# Mutating a minibinder against an Aspergillus transglycosylase

The target was a transglycosylase SLT domain-containing protein from Aspergillus.

Target sequence: MKLSHTAILLFTIFQSSLAIPEKRADDPATIAAIKVMAHRMVKNGESYNCLAAIIDRQSGWDYEAKNPSSGAYGLFQAYPPDRMASAGGDWKTNPETQLEWGLDYIRSRHRTACAAWKTLKETGSW

Starting binder: NRRRFREIMRRMFPNTVPILRRIRADMIRRFAEGRPLGVEEHLREAEREIRRNAARDGVDLDDDDIAFIMDFFRLVLAILAAQVQ

A model of the two together, with the target as the first chain:
């Protein structure tokens, strides 16, 4: 079935009128849930505040955030995103899996969340 | 039994989001009306809904599983209550 030029134009206009998205990750209830998850996953002596600063800067707590150019994905903007599979196969849709991956990355690469946050602030990468 | 909790949160997280959205909306309404936010009432209702959703989805939750989920809800509701007020 072929669409007329008028139908294509109306569809395009309709899509533009619906371009004000209800972003799932901008949902304060979802963000609160992910913050509680992150807080419970931080071990004694680790800094939740530095972890939270990284997540806030990288994704604004949007666990489905995707960089359209690079494909970086999720709470930490992991790149390539499938590296998060080391923490679980459900990494696209499960913020707990993304948090586990990010905490493992921080512990192995930076040792502490505050060291990771400092590097991110100073260099723009981590 | 941290492995069990992690597995449960993975399976139940999609069910928790709609419940939390409705609770937040009701807290906003109650606050605007000068009413108590109803945290304990919301927790009881959330537990009932979680048990229904688990039964619907074939997820077998024992009492310890429910307690872990409800502790998670309690912490989230504390944050939501602070945001509303």
């Amino acid at each position: 079935m072929k669409l007329s030029h008028t139908a294509i134009l109306l569809f395009t206009i309709f899509q533009s009128s619906l371009a004000i998205p209800e972003k799932r990750a901008d949902d304060p209830a979802t963000i609160a849930a992910i913050k509680v998850m992150a807080h419970r996953m931080v071990k004694n002596g680790e800094s939740y505040n530095c972890l939270a600063a990284i997540i806030d800067r990288q994704s604004g707590w949007d666990y489905e955030a995707k960089n359209p150019s690079s494909g970086a994905y999720g709470l930490f903007q992991a790149y390539p995103p499938d590296r998060m599979a080391s923490a679980g196969g459900d990494w696209k849709t499960n913020p707990e899996t993304q948090l586990e991956w990010g905490l493992d990355y921080i512990r192995s690469r930076h040792r502490t969340a505050c060291a990771a946050w400092k590097t991110l602030k100073e260099t723009g990468s981590w | 039994n941290r492995r069990r909790f992690r597995e449960i949160m993975r399976r139940m997280f999609p069910n928790t989001v709609p419940i939390l959205r409705r609770i937040r909306a009701d807290m906003i309404r109650r606050f605007a009306e000068g009413r108590p936010l109803g945290v304990e009432e919301h927790l009881r209702e959330a537990e009932r809904e979680i048990r229904r959703n688990a039964a619907r989805d074939g997820v077998d939750l024992d009492d310890d599983d429910i307690a872990f989920i409800m502790d998670f809800f309690r912490l989230v509701l504390a944050i939501l209550a602070a945001q509303v007020q």

All structures and outcomes described here were predicted by computer, and none was measured.

## 1. Positions 10 and 71

Mutating the binder's Arg10 to Gln in helix 1 and Asp71 to Gln in helix 3 was predicted to diminish binding relative to the starting design, which remained the incumbent. Arg10 had formed salt bridges with the target's Asp90 and Glu96 and hydrogen bonds with Thr97 and the Ala87 backbone, whereas Gln10 merely rested against Asp90. Gln71 gave up a salt bridge to the target's Arg40. Neutral amides probably could not replace these charge pairs.

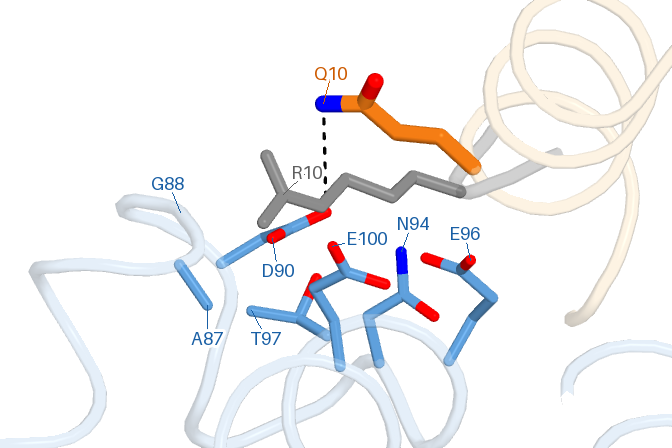
Arg10 to Gln near the target's Ala87, Asp90 and Glu96, with the old side chain gray, the new one orange and target residues blue. The close-ups each come from a single predicted structure, whose polar contacts are dashed; some don't hold up in repeat predictions, and the text doesn't count them.

## 2. Positions 6 and 72

Arg6 to Tyr in helix 1, with Phe72 to Asn in helix 3, was expected to reduce affinity sharply. The mutant could not be placed reliably on the target. Arg6 had paired with the target's Glu96 and Glu100, and Phe72 had covered Ala33, Val36 and Met37. Losing either the charge or the nonpolar ring could have been responsible.

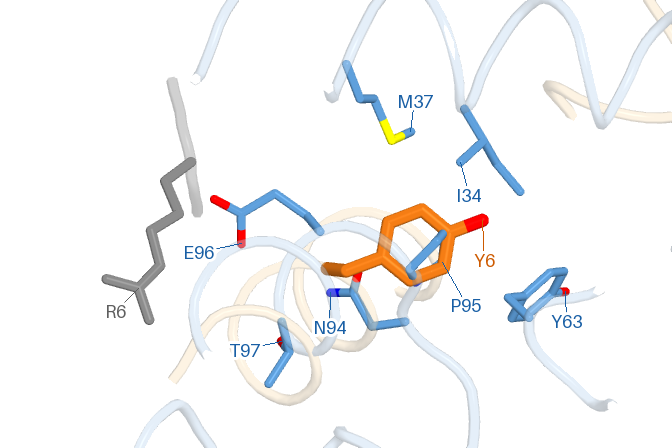
Arg6 to Tyr, overlaid on the earlier pose, near the target's Pro95, Glu96 and Thr97.

## 3. Positions 6 and 80

The mutant carrying Arg6 to Asn and, in helix 3, Leu80 to Ile underperformed badly in silico. Asn6 hydrogen-bonded to the target's Glu96 but lacked arginine's salt bridges and its hydrogen bond to the Ala87 backbone. Ile80 packed against the target's Ala29, which leucine had only grazed. Losing the long, charged side chain seemed the likelier cause, although it was not tested alone.

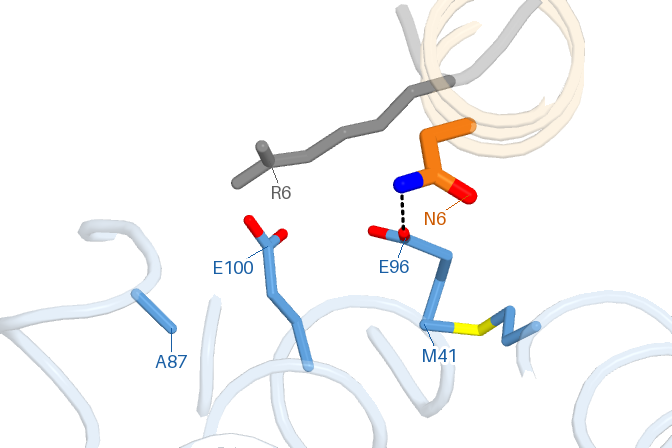
Arg6 to Asn beside the target's Ala87, Glu96 and Glu100.

## 4. Positions 13 and 20

Phe13 to Tyr and Leu20 to Trp, both in helix 1, were together expected to hurt considerably. No dependable pose emerged. Phe13 had nestled against the target's Met37, Tyr63 and Pro95, while Leu20 had brushed Ala29 and Ala33. An added hydroxyl at the first site or a bulky indole at the second may have been hard to accommodate.

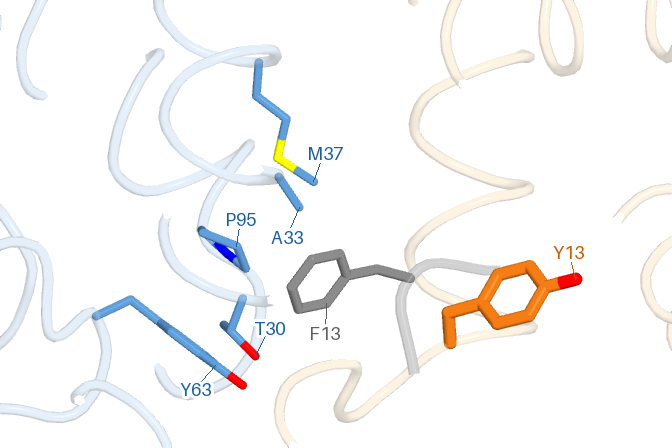
Phe13 to Tyr, overlaid on the earlier pose, among the target's Met37, Tyr63 and Pro95.

## 5. Positions 14 and 75

Pro14 to His in helix 1, with Leu75 to Gln in helix 3, was predicted to boost binding, and this mutant became the incumbent. Proline had made no lasting contact, but His14 hydrogen-bonded to the backbone of the target's Thr93. Gln75 preserved leucine's packing against the target's Val36 and added a hydrogen bond to Arg40. Both mutations apparently supplied polar contacts without sacrificing packing, though their shares of the gain were unknown.

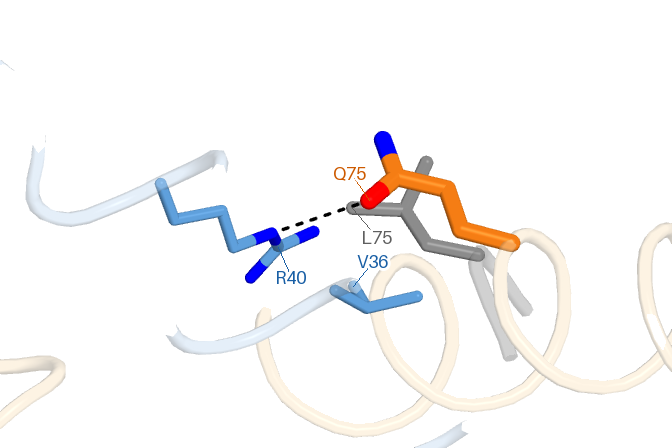
Leu75 to Gln beside the target's Val36 and Arg40.

## 6. Positions 24 and 68

With Arg24 to Tyr in helix 1 and Phe68 to Asp in helix 3, the next mutant outperformed the incumbent in silico and replaced it. Tyr24 lay against the target's Pro28, as arginine had, and Asp68, like phenylalanine, hardly reached Arg40. The visible gain was elsewhere, as the binder's Leu80 settled onto the target's Pro28 and Ala29. Aromatic rings stack well on proline, and aspartate could complement Arg40 from a distance, but the contacts established neither explanation.

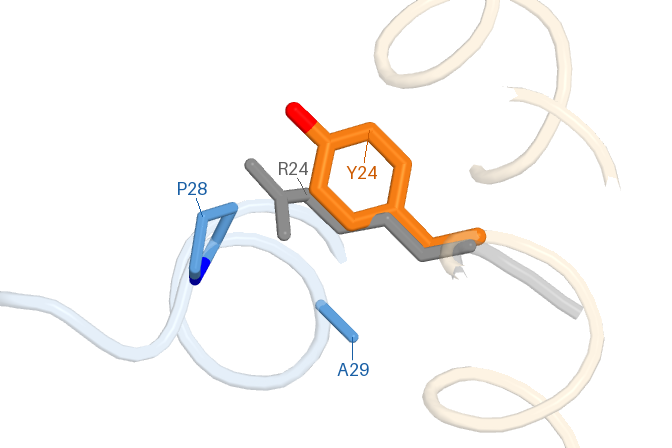
Arg24 to Tyr next to the target's Pro28 and Ala29.

## 7. Positions 13 and 80

Combining Phe13 to Leu with Leu80 to Phe was expected to reduce affinity greatly. Leu13 left the target's Met37, Tyr63 and Pro95 and only skimmed Thr93. Phe80 retained the target's Ala29 and Ala32 but lost Pro28. The hydrogen bonds from the binder's His14 and Gln75 also vanished, as did Arg10's packing on the target's Glu96, suggesting that a poorer nonpolar fit had unsettled the wider interface.

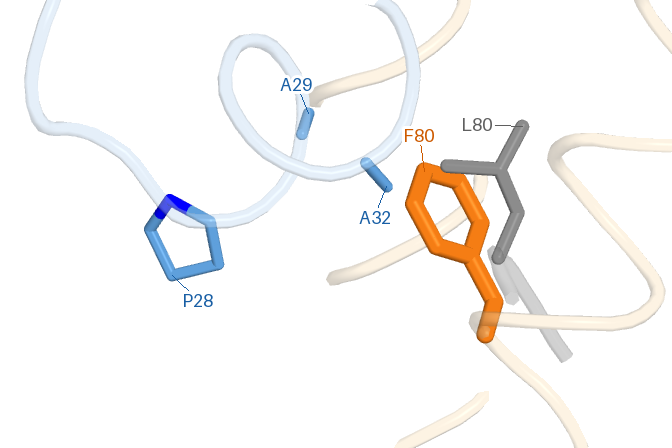
Leu80 to Phe facing the target's Pro28, Ala29 and Ala32.

## 8. Positions 17 and 20

Val17 to Leu and Leu20 to Gln, both in helix 1, were predicted to diminish binding. Leu17 reached the target's Thr30 more fully than valine had, while Gln20 stayed at the fringe of Ala29 and Ala33. The binder's Arg21 gained a hydrogen bond to Thr30, but Gln75 lost its bond to the target's Arg40. This exchange did not clearly explain the decline.

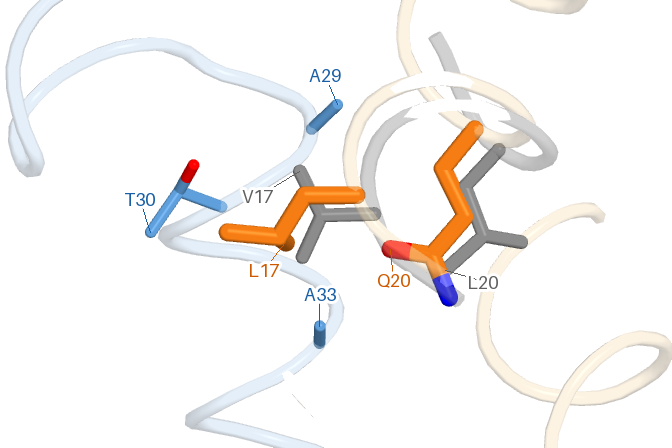
Val17 to Leu and Leu20 to Gln near the target's Ala29, Thr30 and Ala33.

## 9. Positions 21 and 80

A large loss of affinity was expected from Arg21 to Leu in helix 1 together with Leu80 to Gly. Leu21 leaned on the target's Arg24 and Asp27 but could not reproduce arginine's salt bridge with Asp27. Glycine, which has no side chain and tends to destabilize helices, abandoned the target's Pro28, Ala29 and Ala32. New packing of the binder's Tyr24 on Ala29 evidently did not compensate.

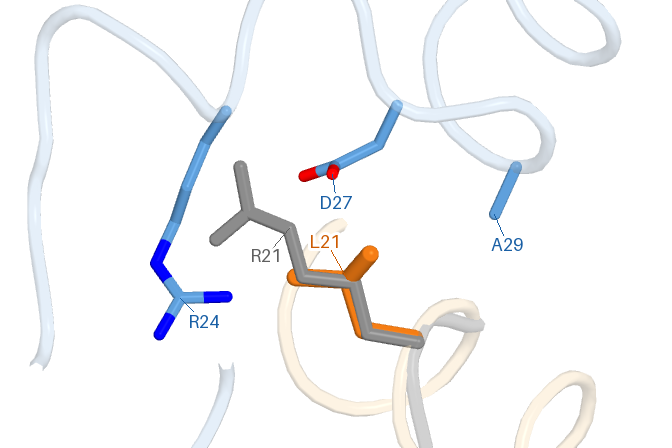
Arg21 to Leu near the target's Arg24, Asp27 and Ala29, with the old binder overlaid on the new pose.

## 10. Positions 13 and 71

Phe13 to Ile paired with Asp71 to Ala underperformed the incumbent by a wide margin in silico. The mutant had no trustworthy pose, so its contacts could not be read. Isoleucine lacked the ring that had met the target's Met37, Tyr63 and Pro95, and alanine lacked the charge that had engaged Arg40. Either loss may have mattered.

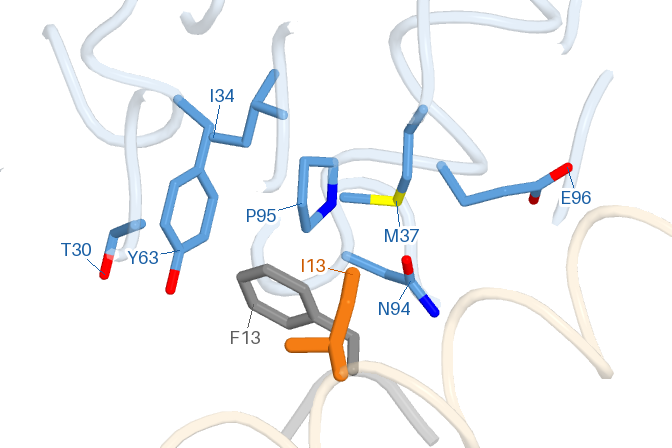
Phe13 to Ile, overlaid on the earlier pose, near the target's Met37, Tyr63 and Pro95.

## 11. Positions 5 and 24

Mutating Phe5 to Asp and Tyr24 to Arg, both in helix 1, was expected to hurt severely. Phe5 had packed against the target's Arg40 and Tyr24 against Pro28, but the mutant's placement was uncertain. Because earlier designs had docked with arginine at position 24, suspicion fell mainly on Asp5. A negative charge was perhaps no substitute for a ring lying against Arg40.

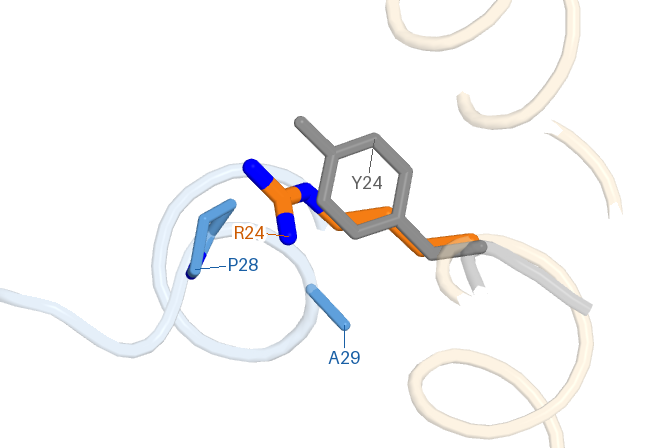
Tyr24 to Arg, overlaid on the earlier pose, beside the target's Pro28 and Ala29.

## 12. Positions 10 and 21

Arg10 to Ile with Arg21 to Gln was predicted to diminish binding. In the incumbent, Arg10 bridged to the target's Glu96 and Glu100 and hydrogen-bonded to the Ala87 backbone, whereas Ile10 only grazed Asp90 and Asn94. Gln21 held the target's Asp27 through a hydrogen bond instead of a salt bridge, and the binder's Leu80 slipped off Pro28. Both acidic sites appeared to prefer a positive partner.

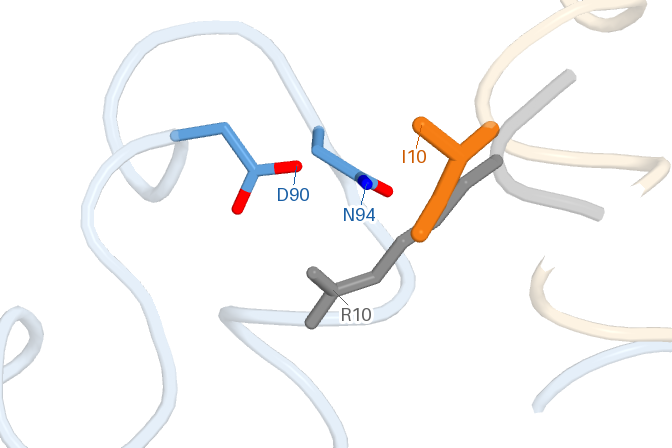
Arg10 to Ile near the target's Asp90 and Asn94, with the old binder overlaid on the new pose.

## 13. Positions 13 and 80

The mutations Phe13 to Val and Leu80 to Val were expected to reduce affinity steeply. Val13 scarcely reached the target's Pro95, and Val80 kept only Ala29. The binder's Tyr24 gained packing on Ala29, but His14 lost its hydrogen bond and Arg10 its packing on the target's Glu96. Valine was probably too short to cover either nonpolar patch.

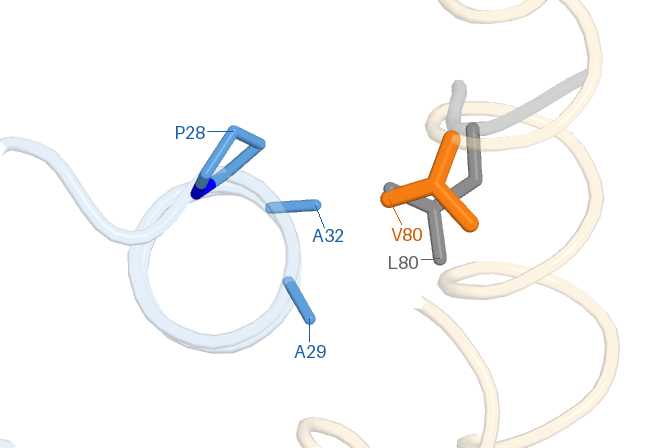
Leu80 to Val opposite the target's Pro28, Ala29 and Ala32.

## 14. Positions 17 and 24

The mutant with Val17 to Ala and Tyr24 to Phe underperformed in silico. Ala17 remained marginal to the target's Thr30, and Phe24 still packed on Pro28, although the binder's Leu80 no longer did. Trimming these side chains may have subtly altered the fit, but their own contacts offered no explanation.

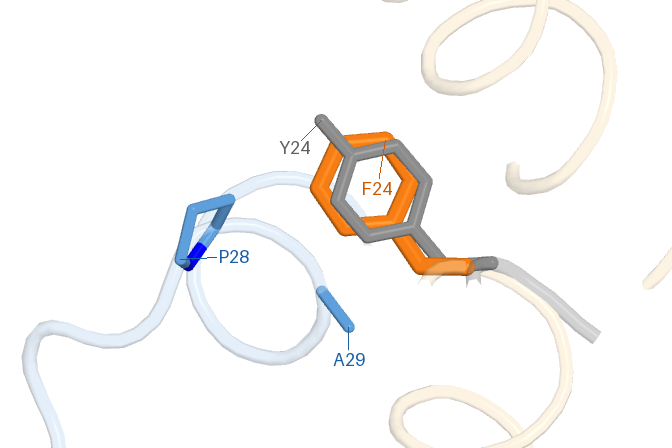
Tyr24 to Phe beside the target's Pro28 and Ala29.

## 15. Positions 9 and 80

Met9 to Leu in helix 1, with Leu80 to Ile, was expected to hurt. Leu9 preserved methionine's packing on the target's Met37. Ile80 kept the target's Ala29 but lost Pro28 and Ala32. Since isoleucine and leucine are isomers, this hinted that shape mattered at position 80, although a cost from Leu9 could not be excluded.

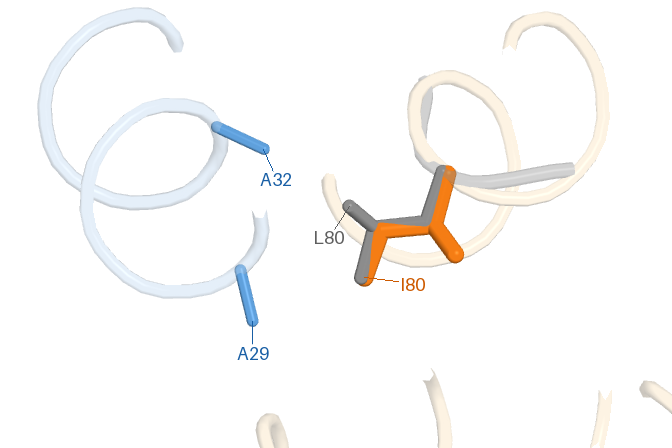
Leu80 to Ile near the target's Ala29 and Ala32, with the old binder overlaid on the new pose.

## 16. Positions 21 and 75

Arg21 to Tyr together with Gln75 to Glu was predicted to diminish binding. Tyr21 packed on the target's Arg24, giving up the salt bridge to Asp27. Glu75 stayed against the target's Val36 and formed a salt bridge with Arg40, but the binder's Asp71 lost its own. The two carboxylates may have competed for the same arginine.

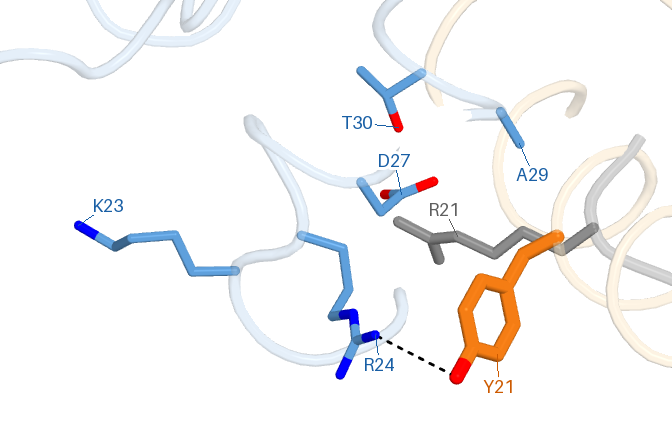
Arg21 to Tyr near the target's Lys23, Arg24 and Asp27.

## What the predictions favored

The best design was mutant 6, which carried Pro14 to His, Arg24 to Tyr, Phe68 to Asp and Leu75 to Gln. It outperformed the starting design in silico, and its interface was predicted with confidence.

Final binder: NRRRFREIMRRMFHNTVPILRRIYADMIRRFAEGRPLGVEEHLREAEREIRRNAARDGVDLDDDDIADIMDFFRQVLAILAAQVQ

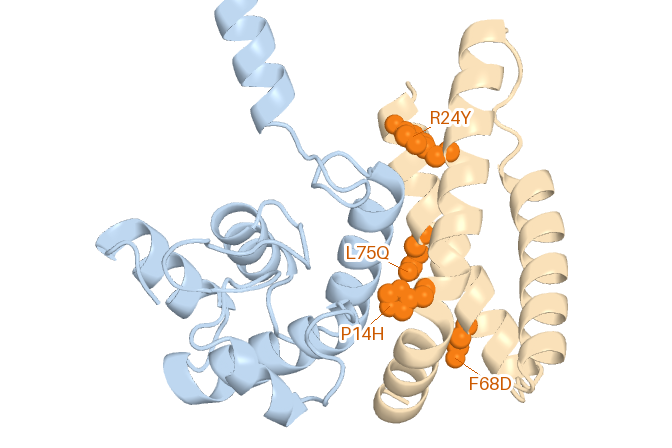
The final complex, with the target pale blue, the binder pale orange and side chains that differ from the start as orange spheres.

Because mutations came in pairs, preferences at single positions remained inferences. The predictions favored a nonpolar center, with the binder's Phe13 against the target's Met37, Tyr63 and Pro95, and Met9 also on Met37. In helix 3, the binder's Phe72, Val76, Ile79 and Leu80 covered the target's helical face from Pro28 to Met37, with Tyr24 joining from helix 1 at Pro28.

Around this center, the models favored binder arginines at positions 6 and 10 for the target's Glu96 and Glu100, and at 21 for Asp27. The binder's His14 offered a hydrogen bond to the target's Thr93 backbone. The target's Arg40 was best served by a mixed set of binder partners: the rings of Phe5 and Phe72, the charge of Asp71 and the neutral amide of Gln75.

The predictions argued against neutralizing those arginines or Asp71, removing the rings at 5 and 72, or adding a competing acid at 75. Above all, they discouraged replacing Phe13 or Leu80, even with close chemical relatives.